The target is a bacterial protein containing a glycoside hydrolase family 65 C-terminal domain.

Target sequence: MAPHVGRGGWTWYTGSAGWMYRFVVESLLGLRLEGNRLRIEPCLPADWKAFTVHYRFRETVYHIVVQLIPPASSDQRLSVDGHDEAGMAVQLVDDRLEHWVKVRVQAVSP

Starting minibinder, 65 residues: GEERIPIPLKGGRVVEFIIKKKSDDEYPVKIKEYTNGEPVIEVELNRPFTPEEIAELILKALKAQ

In silico complex, binder last:
Amino acid sequence: MAPHVGRGGWTWYTGSAGWMYRFVVESLLGLRLEGNRLRIEPCLPADWKAFTVHYRFRETVYHIVVQLIPPASSDQRLSVDGHDEAGMAVQLVDDRLEHWVKVRVQAVSP
Amino acid sequence: GEERIPIPLKGGRVVEFIIKKKSDDEYPVKIKEYTNGEPVIEVELNRPFTPEEIAELILKALKAQ
Repeated sequence: MAPHVGRGGWTWYTGSAGWMYRFVVESLLGLRLEGNRLRIEPCLPADWKAFTVHYRFRETVYHIVVQLIPPASSDQRLSVDGHDEAGMAVQLVDDRLEHWVKVRVQAVSP
Repeated sequence: GEERIPIPLKGGRVVEFIIKKKSDDEYPVKIKEYTNGEPVIEVELNRPFTPEEIAELILKALKAQ
């Protein structure tokens, strides 16, 4: 049924990586998708306080709750399903489940 | 009522601002981004926005094209 598609063409297309798919929300909320890692680095003032992002990665949904903390605080952290991560990024997997991400990140300094 | 402002982008993407007037300076906002008709991102903002702030949000979406 499906026509034969040359793998060399597919590999070249994905391997050239010159075409970055940018979400409008990425520039607004500081969400950056780098391969299968989602970096969460908003540049927002403290009066936004918090926001929630429901991010669909293939057939898996990540519910991301972001809390802005004072610029002087060093208590930045990110957890996935209650488990702290080493950095401010989520390794995305397509396990067809739902995941909860809690992020504490510094607001922009005045 | 509720106003929905779709902003079509290149590549079959659409950003939809869902804005409800609560009062003259209080507009709750939700943002949805779609690719080829399927929702990819939904954002719930935990504060209402002024009309000026909403105009700024929409301008950022237009510049992202």

The target's site combined helical residues, from Met20 to Leu29 and at Asp47 and Trp48, with a strand running from Ala50 to Arg56. The binder's fourth strand paired with that strand through backbone hydrogen bonds. All structures and outcomes here were computed, and none came from an assay. Each round mutated the baseline, the best binder up to that point.

## Round 1: Position 33

Glu33, on the binder's third strand, touched the target's Phe23 and hydrogen-bonded to the backbone of Val24 and Val25. The sequence containing Glu33 to Ile was predicted to bind more loosely and was dropped. It could not be placed reliably on the target, possibly because isoleucine's side chain cannot make those hydrogen bonds.

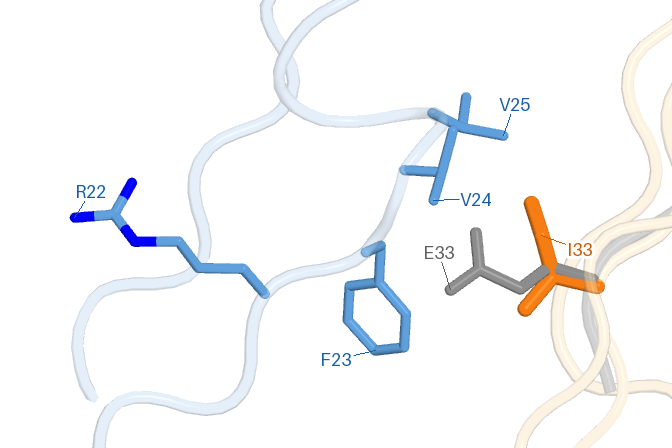
Glu33 to Ile, overlaid on the earlier pose near target Arg22 to Val25, with the old side chain gray, the new one orange and target residues blue. In every panel, a dashed line is a polar contact in that particular model; the description keeps to bonds found in a majority of the models.

## Round 2: Position 35

Thr35, on the same strand, hydrogen-bonded to the target's Tyr21. Applied to this binder, Thr35 to Phe was predicted to be beneficial, and it entered the baseline. The ring lay against the target's Trp10, suggesting that aromatic contact was worth more than the lost hydrogen bond.

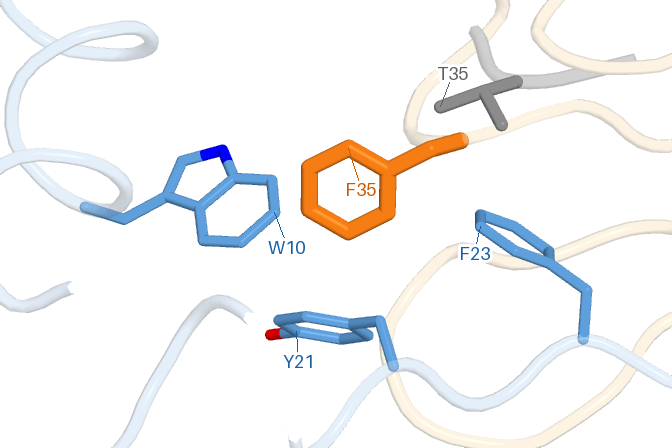
Thr35 to Phe beside target Trp10, Tyr21 and Phe23.

## Round 3: Positions 33, 41 and 42

The binder was altered by Glu33 to Trp, Ile41 to Trp and Glu42 to Val. Glu33 had bonded to the target's backbone, while on the fourth strand Ile41 touched Phe23, Val25 and Tyr55, and Glu42 paired with His54. The modelled grip loosened, so the baseline stood.

Val42 kept the pairing and Trp41 reached the target's Leu31, Leu33 and Leu38, but the binder shifted. Trp33 lacked glutamate's hydrogen bonds, and binder Leu57 left Leu28. These losses may have outweighed the added hydrophobic contact.

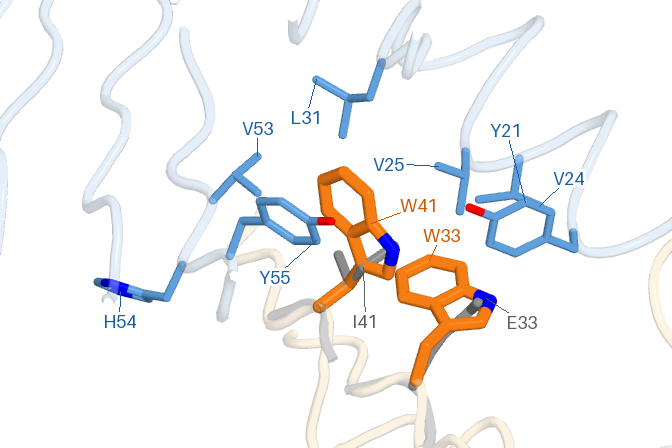
Ile41 to Trp and Glu33 to Trp near target Val24, Val25, Leu31 and Tyr55, with the old binder overlaid on the new pose.

## Round 4: Positions 35, 46 and 47

The mutations were Phe35 to Thr, Asn46 to Asp and Arg47 to Glu. Phe35 had touched the target's Trp10. In the loop, Asn46 bonded to Ala50 and Thr52, and Arg47 formed a salt bridge with Asp47. For the complex, this variant was a large affinity-reducing change in the prediction and was discarded. No dependable pose emerged. It undid the gain of round 2 and added negative charges that the target's Asp47 may have repelled.

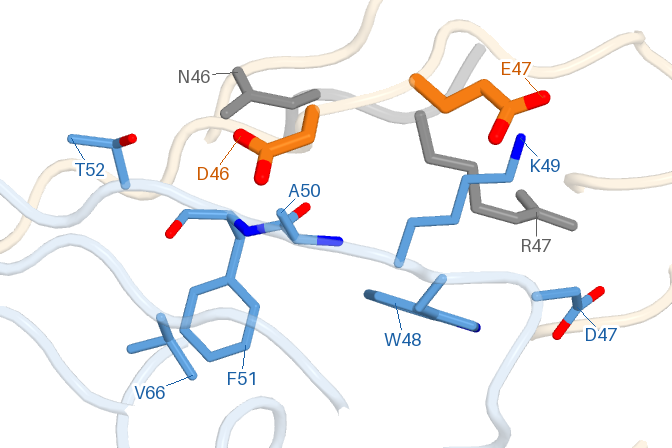
Asn46 to Asp and Arg47 to Glu, overlaid on the earlier pose near target Asp47, Trp48, Ala50 and Thr52.

## Round 5: Position 13

Arg13, on the second strand, touched the target's Tyr21 and Phe23 and bonded to the Arg22 backbone. With Arg13 to Val present, the predicted hold stayed about the same, as did the baseline. Valine rested against Arg22, so arginine's charge and hydrogen bond seemed dispensable.

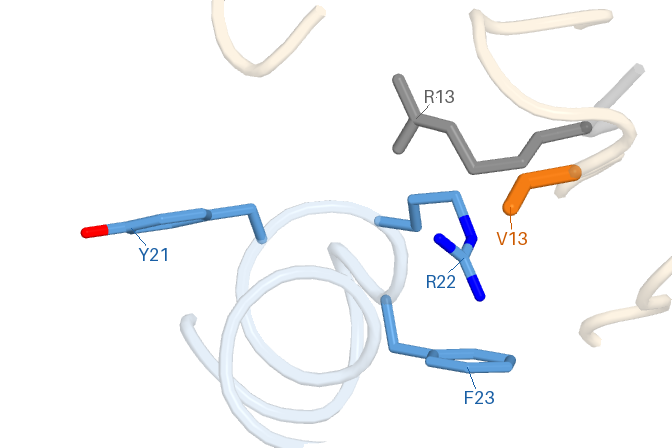
Arg13 to Val beside target Tyr21, Arg22 and Phe23.

## Round 6: Positions 33 and 34

Glu33 still bonded to the target's Val24 and Val25, while Tyr34 only grazed Phe23. The sequence containing Glu33 to Ala and Tyr34 to Met was predicted to bind far more loosely and was rejected. Its placement was uncertain. Losing glutamate's hydrogen bonds was again a plausible cause, though Met34 may have contributed.

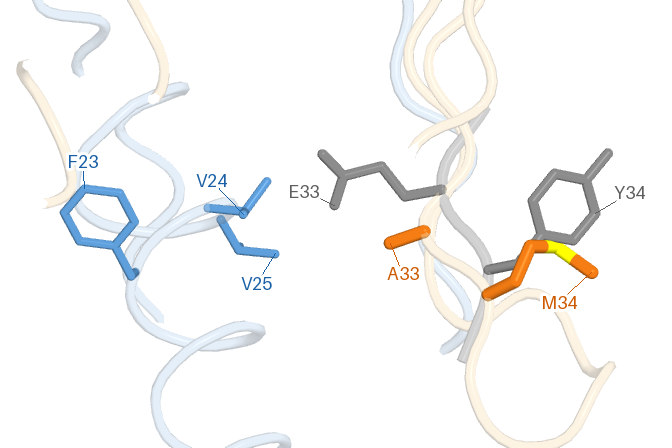
Glu33 to Ala and Tyr34 to Met near target Phe23, Val24 and Val25.

## Round 7: Positions 9 and 42

Leu9, on the first strand, brushed the target's Val24, and Glu42 paired with His54. Applied together, Leu9 to Met and Glu42 to Leu were predicted to be beneficial, and both were kept. Met9 settled against Val24, while Leu42 preserved the backbone pairing and contact with His54. Methionine's reach or leucine's nonpolar surface could have helped, even though binder Leu57 lost Leu28.

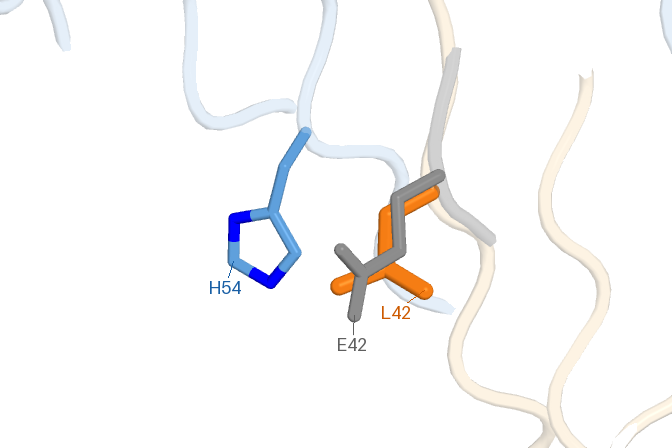
Glu42 to Leu beside target His54.

## Round 8: Positions 28 and 61

The binder was altered by Pro28 to Glu and Ala61 to Ile. Pro28, on the third strand, had no lasting target contact, and the helical Ala61 skimmed Val24 and Leu28. The computed grip tightened greatly, giving a new baseline.

Ile61 pressed against Val24, and binder Val15 gained Val25, although Glu33 now sat near the like-charged Glu26. Isoleucine may have filled a hydrophobic gap. Glu28 made no stable contact, but replacing proline could have steadied the strand.

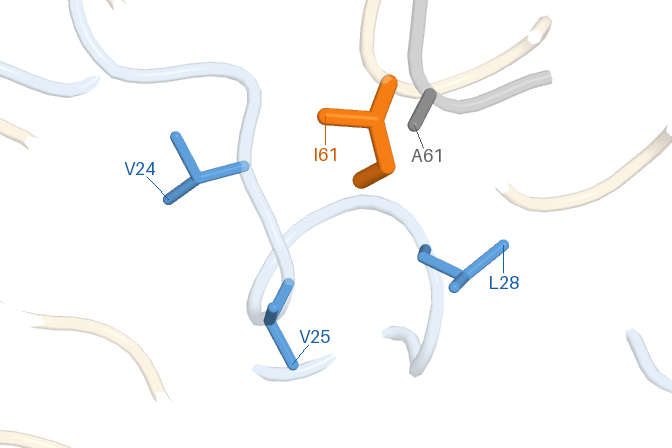
Ala61 to Ile beside target Val24, Val25 and Leu28.

## Round 9: Positions 13 and 45

Arg13 now only grazed the target's Arg22 and Val24, while Leu45, on the fourth strand, touched Trp48. The variant with Arg13 to Val and Leu45 to Phe was roughly affinity-neutral in the model and was not retained. Val13 brushed Arg22, and Phe45 reached Phe51 as well as Trp48. The ring apparently fitted without offering a clear advantage.

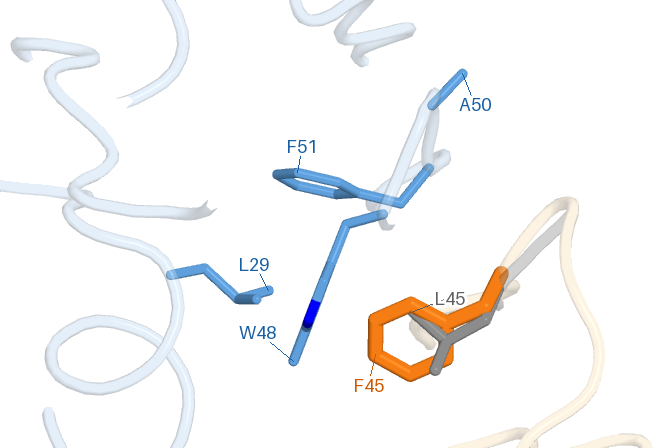
Leu45 to Phe beside target Leu29, Trp48, Ala50 and Phe51.

## Round 10: Positions 35, 44 and 60

The mutations were Phe35 to Leu, Glu44 to Asp and Lys60 to Asn. Phe35 by now lacked a consistent contact, Glu44 bonded to the target's Thr52 and His54, and Lys60 skimmed Leu28. With these changes, the predicted hold loosened, and the baseline remained.

Leu35 touched Tyr21, but Asn60 lost contact and binder Asn46 lost its backbone bond to Ala50. Asp44 kept the Thr52 pairing yet missed His54, perhaps because aspartate is shorter than glutamate.

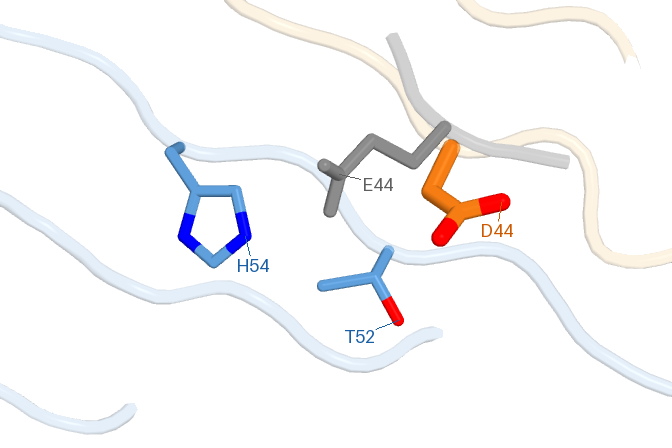
Glu44 to Asp beside target Thr52 and His54.

## Round 11: Positions 33 and 35

Glu33 lay near the target's negatively charged Glu26, and Phe35 had no regular partner. The sequence containing Glu33 to Arg and Phe35 to Gln was predicted to bind much more loosely and was set aside. Arg33 formed a salt bridge with Glu26 and touched Val25, Gln35 found no partner, and the pose moved. These contacts did not explain the loss.

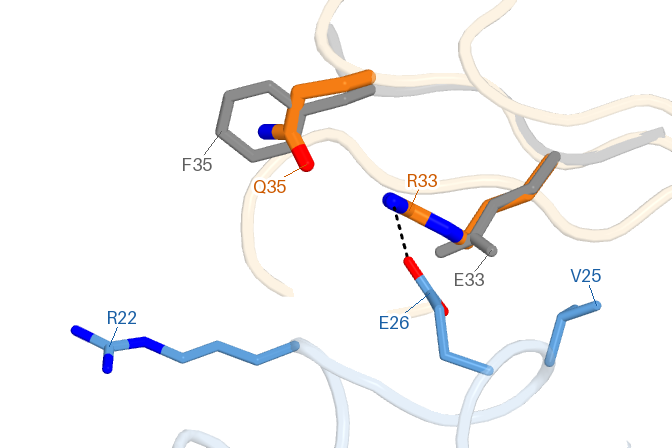
Glu33 to Arg and Phe35 to Gln near target Arg22, Val25 and Glu26, with the old binder overlaid on the new pose.

## Round 12: Positions 13 and 46

Arg13 brushed the target's Arg22 and Val24, and Asn46 paired with Ala50. Applied to this binder, Arg13 to Val with Asn46 to Ala was predicted to be beneficial, and both were carried forward. Val13 met Phe23, Ala46 kept the backbone bond, and binder Arg47 gained contact with Asp47. Small nonpolar residues may have fitted more snugly, but since Val13 was neutral on an earlier baseline, the credit remained unclear.

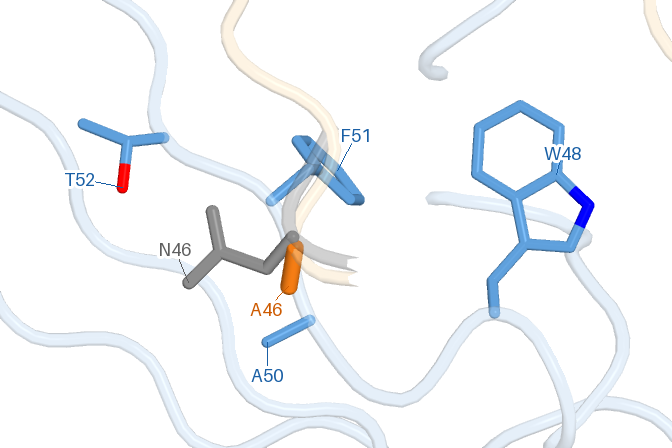
Asn46 to Ala beside target Trp48, Ala50, Phe51 and Thr52.

## Round 13: Positions 41 and 46

The binder was altered by Ile41 to His and Ala46 to Ile. Ile41 had touched the target's Val25, Glu26 and Val53, and Ala46 paired with Ala50. The modelled grip was essentially unchanged, so neither was adopted. In a shifted pose, His41 met Phe23, Val25 and Tyr55, while Ile46 touched Ala50 without the backbone bond. Gains and losses may have cancelled.

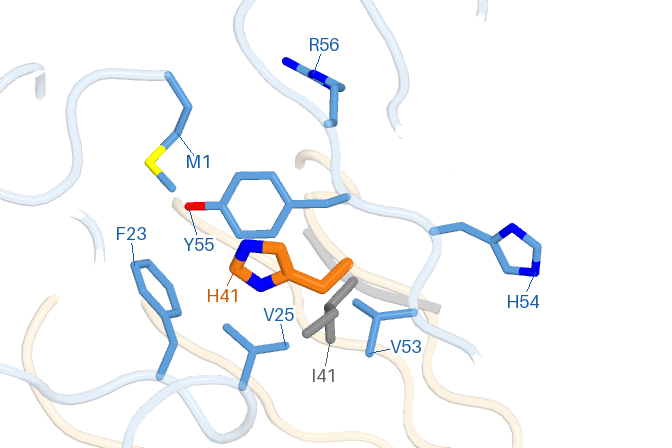
Ile41 to His near target Phe23, Val25, Val53 and Tyr55.

## Round 14: Positions 39, 41 and 57

On the fourth strand, Pro39 made a backbone hydrogen bond to the target's Arg56, and Ile41 touched Val25, Glu26 and Val53. The helical Leu57 met Leu28 and Trp48. The variant with Pro39 to Leu, Ile41 to Val and Leu57 to Met was predicted to enhance affinity and became the baseline.

Leu39 only skimmed Arg56, Val41 kept Val25, and Met57 kept both partners. The binder shifted, bringing its Met9 onto Phe23 and its Val15 and Ile31 onto Val24, while Glu33 let go of Val25. This repacking may explain the gain.

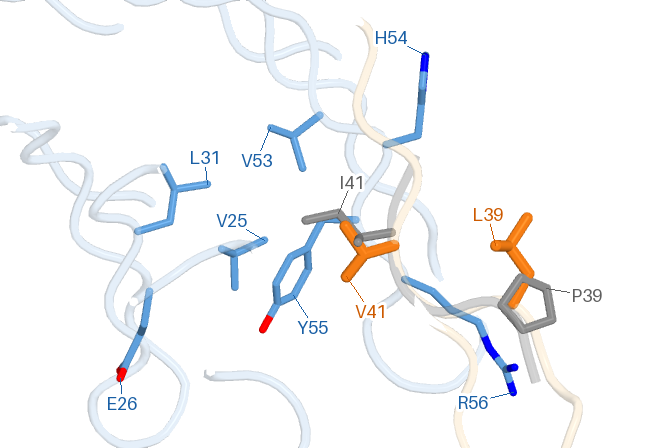
Ile41 to Val and Pro39 to Leu near target Val25, Val53, Tyr55 and Arg56.

## Round 15: Position 47

Binder Arg47 formed a salt bridge and a backbone-directed hydrogen bond with the target's Asp47. With Arg47 to Ser, the predicted hold barely changed, and arginine stayed. Serine bonded to the backbone of Asp47 and Trp48, and binder Glu53 no longer lay near Asp47. Together these may have offset the lost salt bridge.

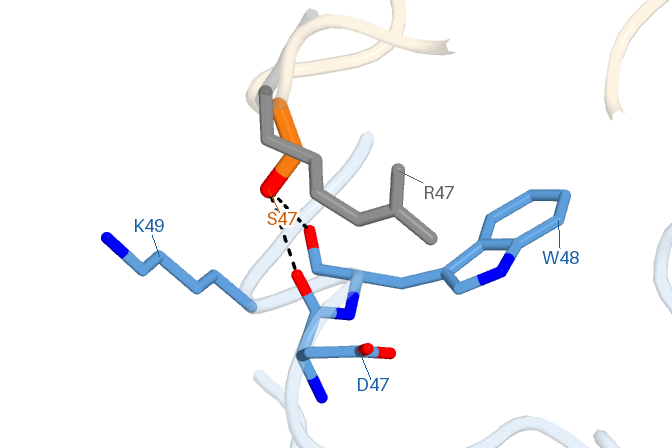
Arg47 to Ser beside target Asp47, Trp48 and Lys49.

## Round 16: Positions 38 and 65

Glu38, on the fourth strand, formed a salt bridge with the target's Arg56, and the terminal Gln65 grazed Phe23. The sequence containing Glu38 to Trp and Gln65 to Leu was predicted to bind more loosely and was dropped. Trp38 merely brushed Arg56, and Leu65 had no lasting contact. Binder Met9 and Val13 lost Phe23, and Ile31 lost Val24. The missing charge pair and packing probably both mattered.

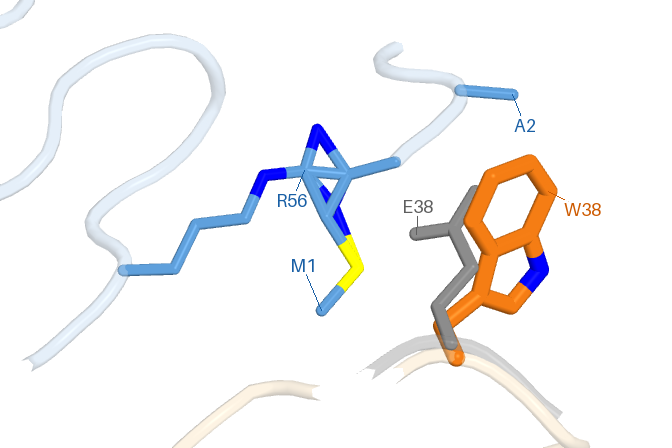
Glu38 to Trp beside target Met1, Ala2 and Arg56.

## What this target wants

The best design came from round 14. It was predicted to bind far better than the start, with a confidently modelled interface.

Final sequence: GEERIPIPMKGGVVVEFIIKKKSDDEYEVKIKEYFNGELVVLVELARPFTPEEIAEMILKILKAQ

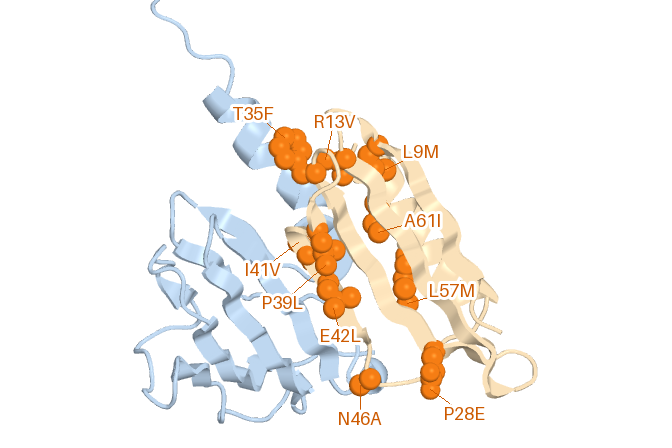
The final complex, with the target pale blue, the binder pale orange and side chains that differ from the start as orange spheres.

The predictions favored backbone pairing from binder positions 40, 42, 44 and 46 to the target's Arg56, His54, Thr52 and Ala50. Around it, they favored nonpolar side chains: binder Met9 and Val13 against Phe23, Val15 and Ile31 against Val24, Val41 against Val25, and Leu45, Phe49 and Met57 against Trp48. Phenylalanine was preferred to threonine at 35, ending beside the target's Met20. Ile61 and Glu28 together brought the largest predicted gain.

Among polar residues, the predictions favored keeping binder Glu33, bonded to the target's Val24 backbone, since every variant replacing it fared worse. Glu38 facing Arg56 and Glu44 facing His54 also looked worth keeping, though neither was changed alone, while position 47 accepted arginine or serine. The models argued against combining tryptophans at 33 and 41, and suggested caution with acidic residues near the target's Asp47.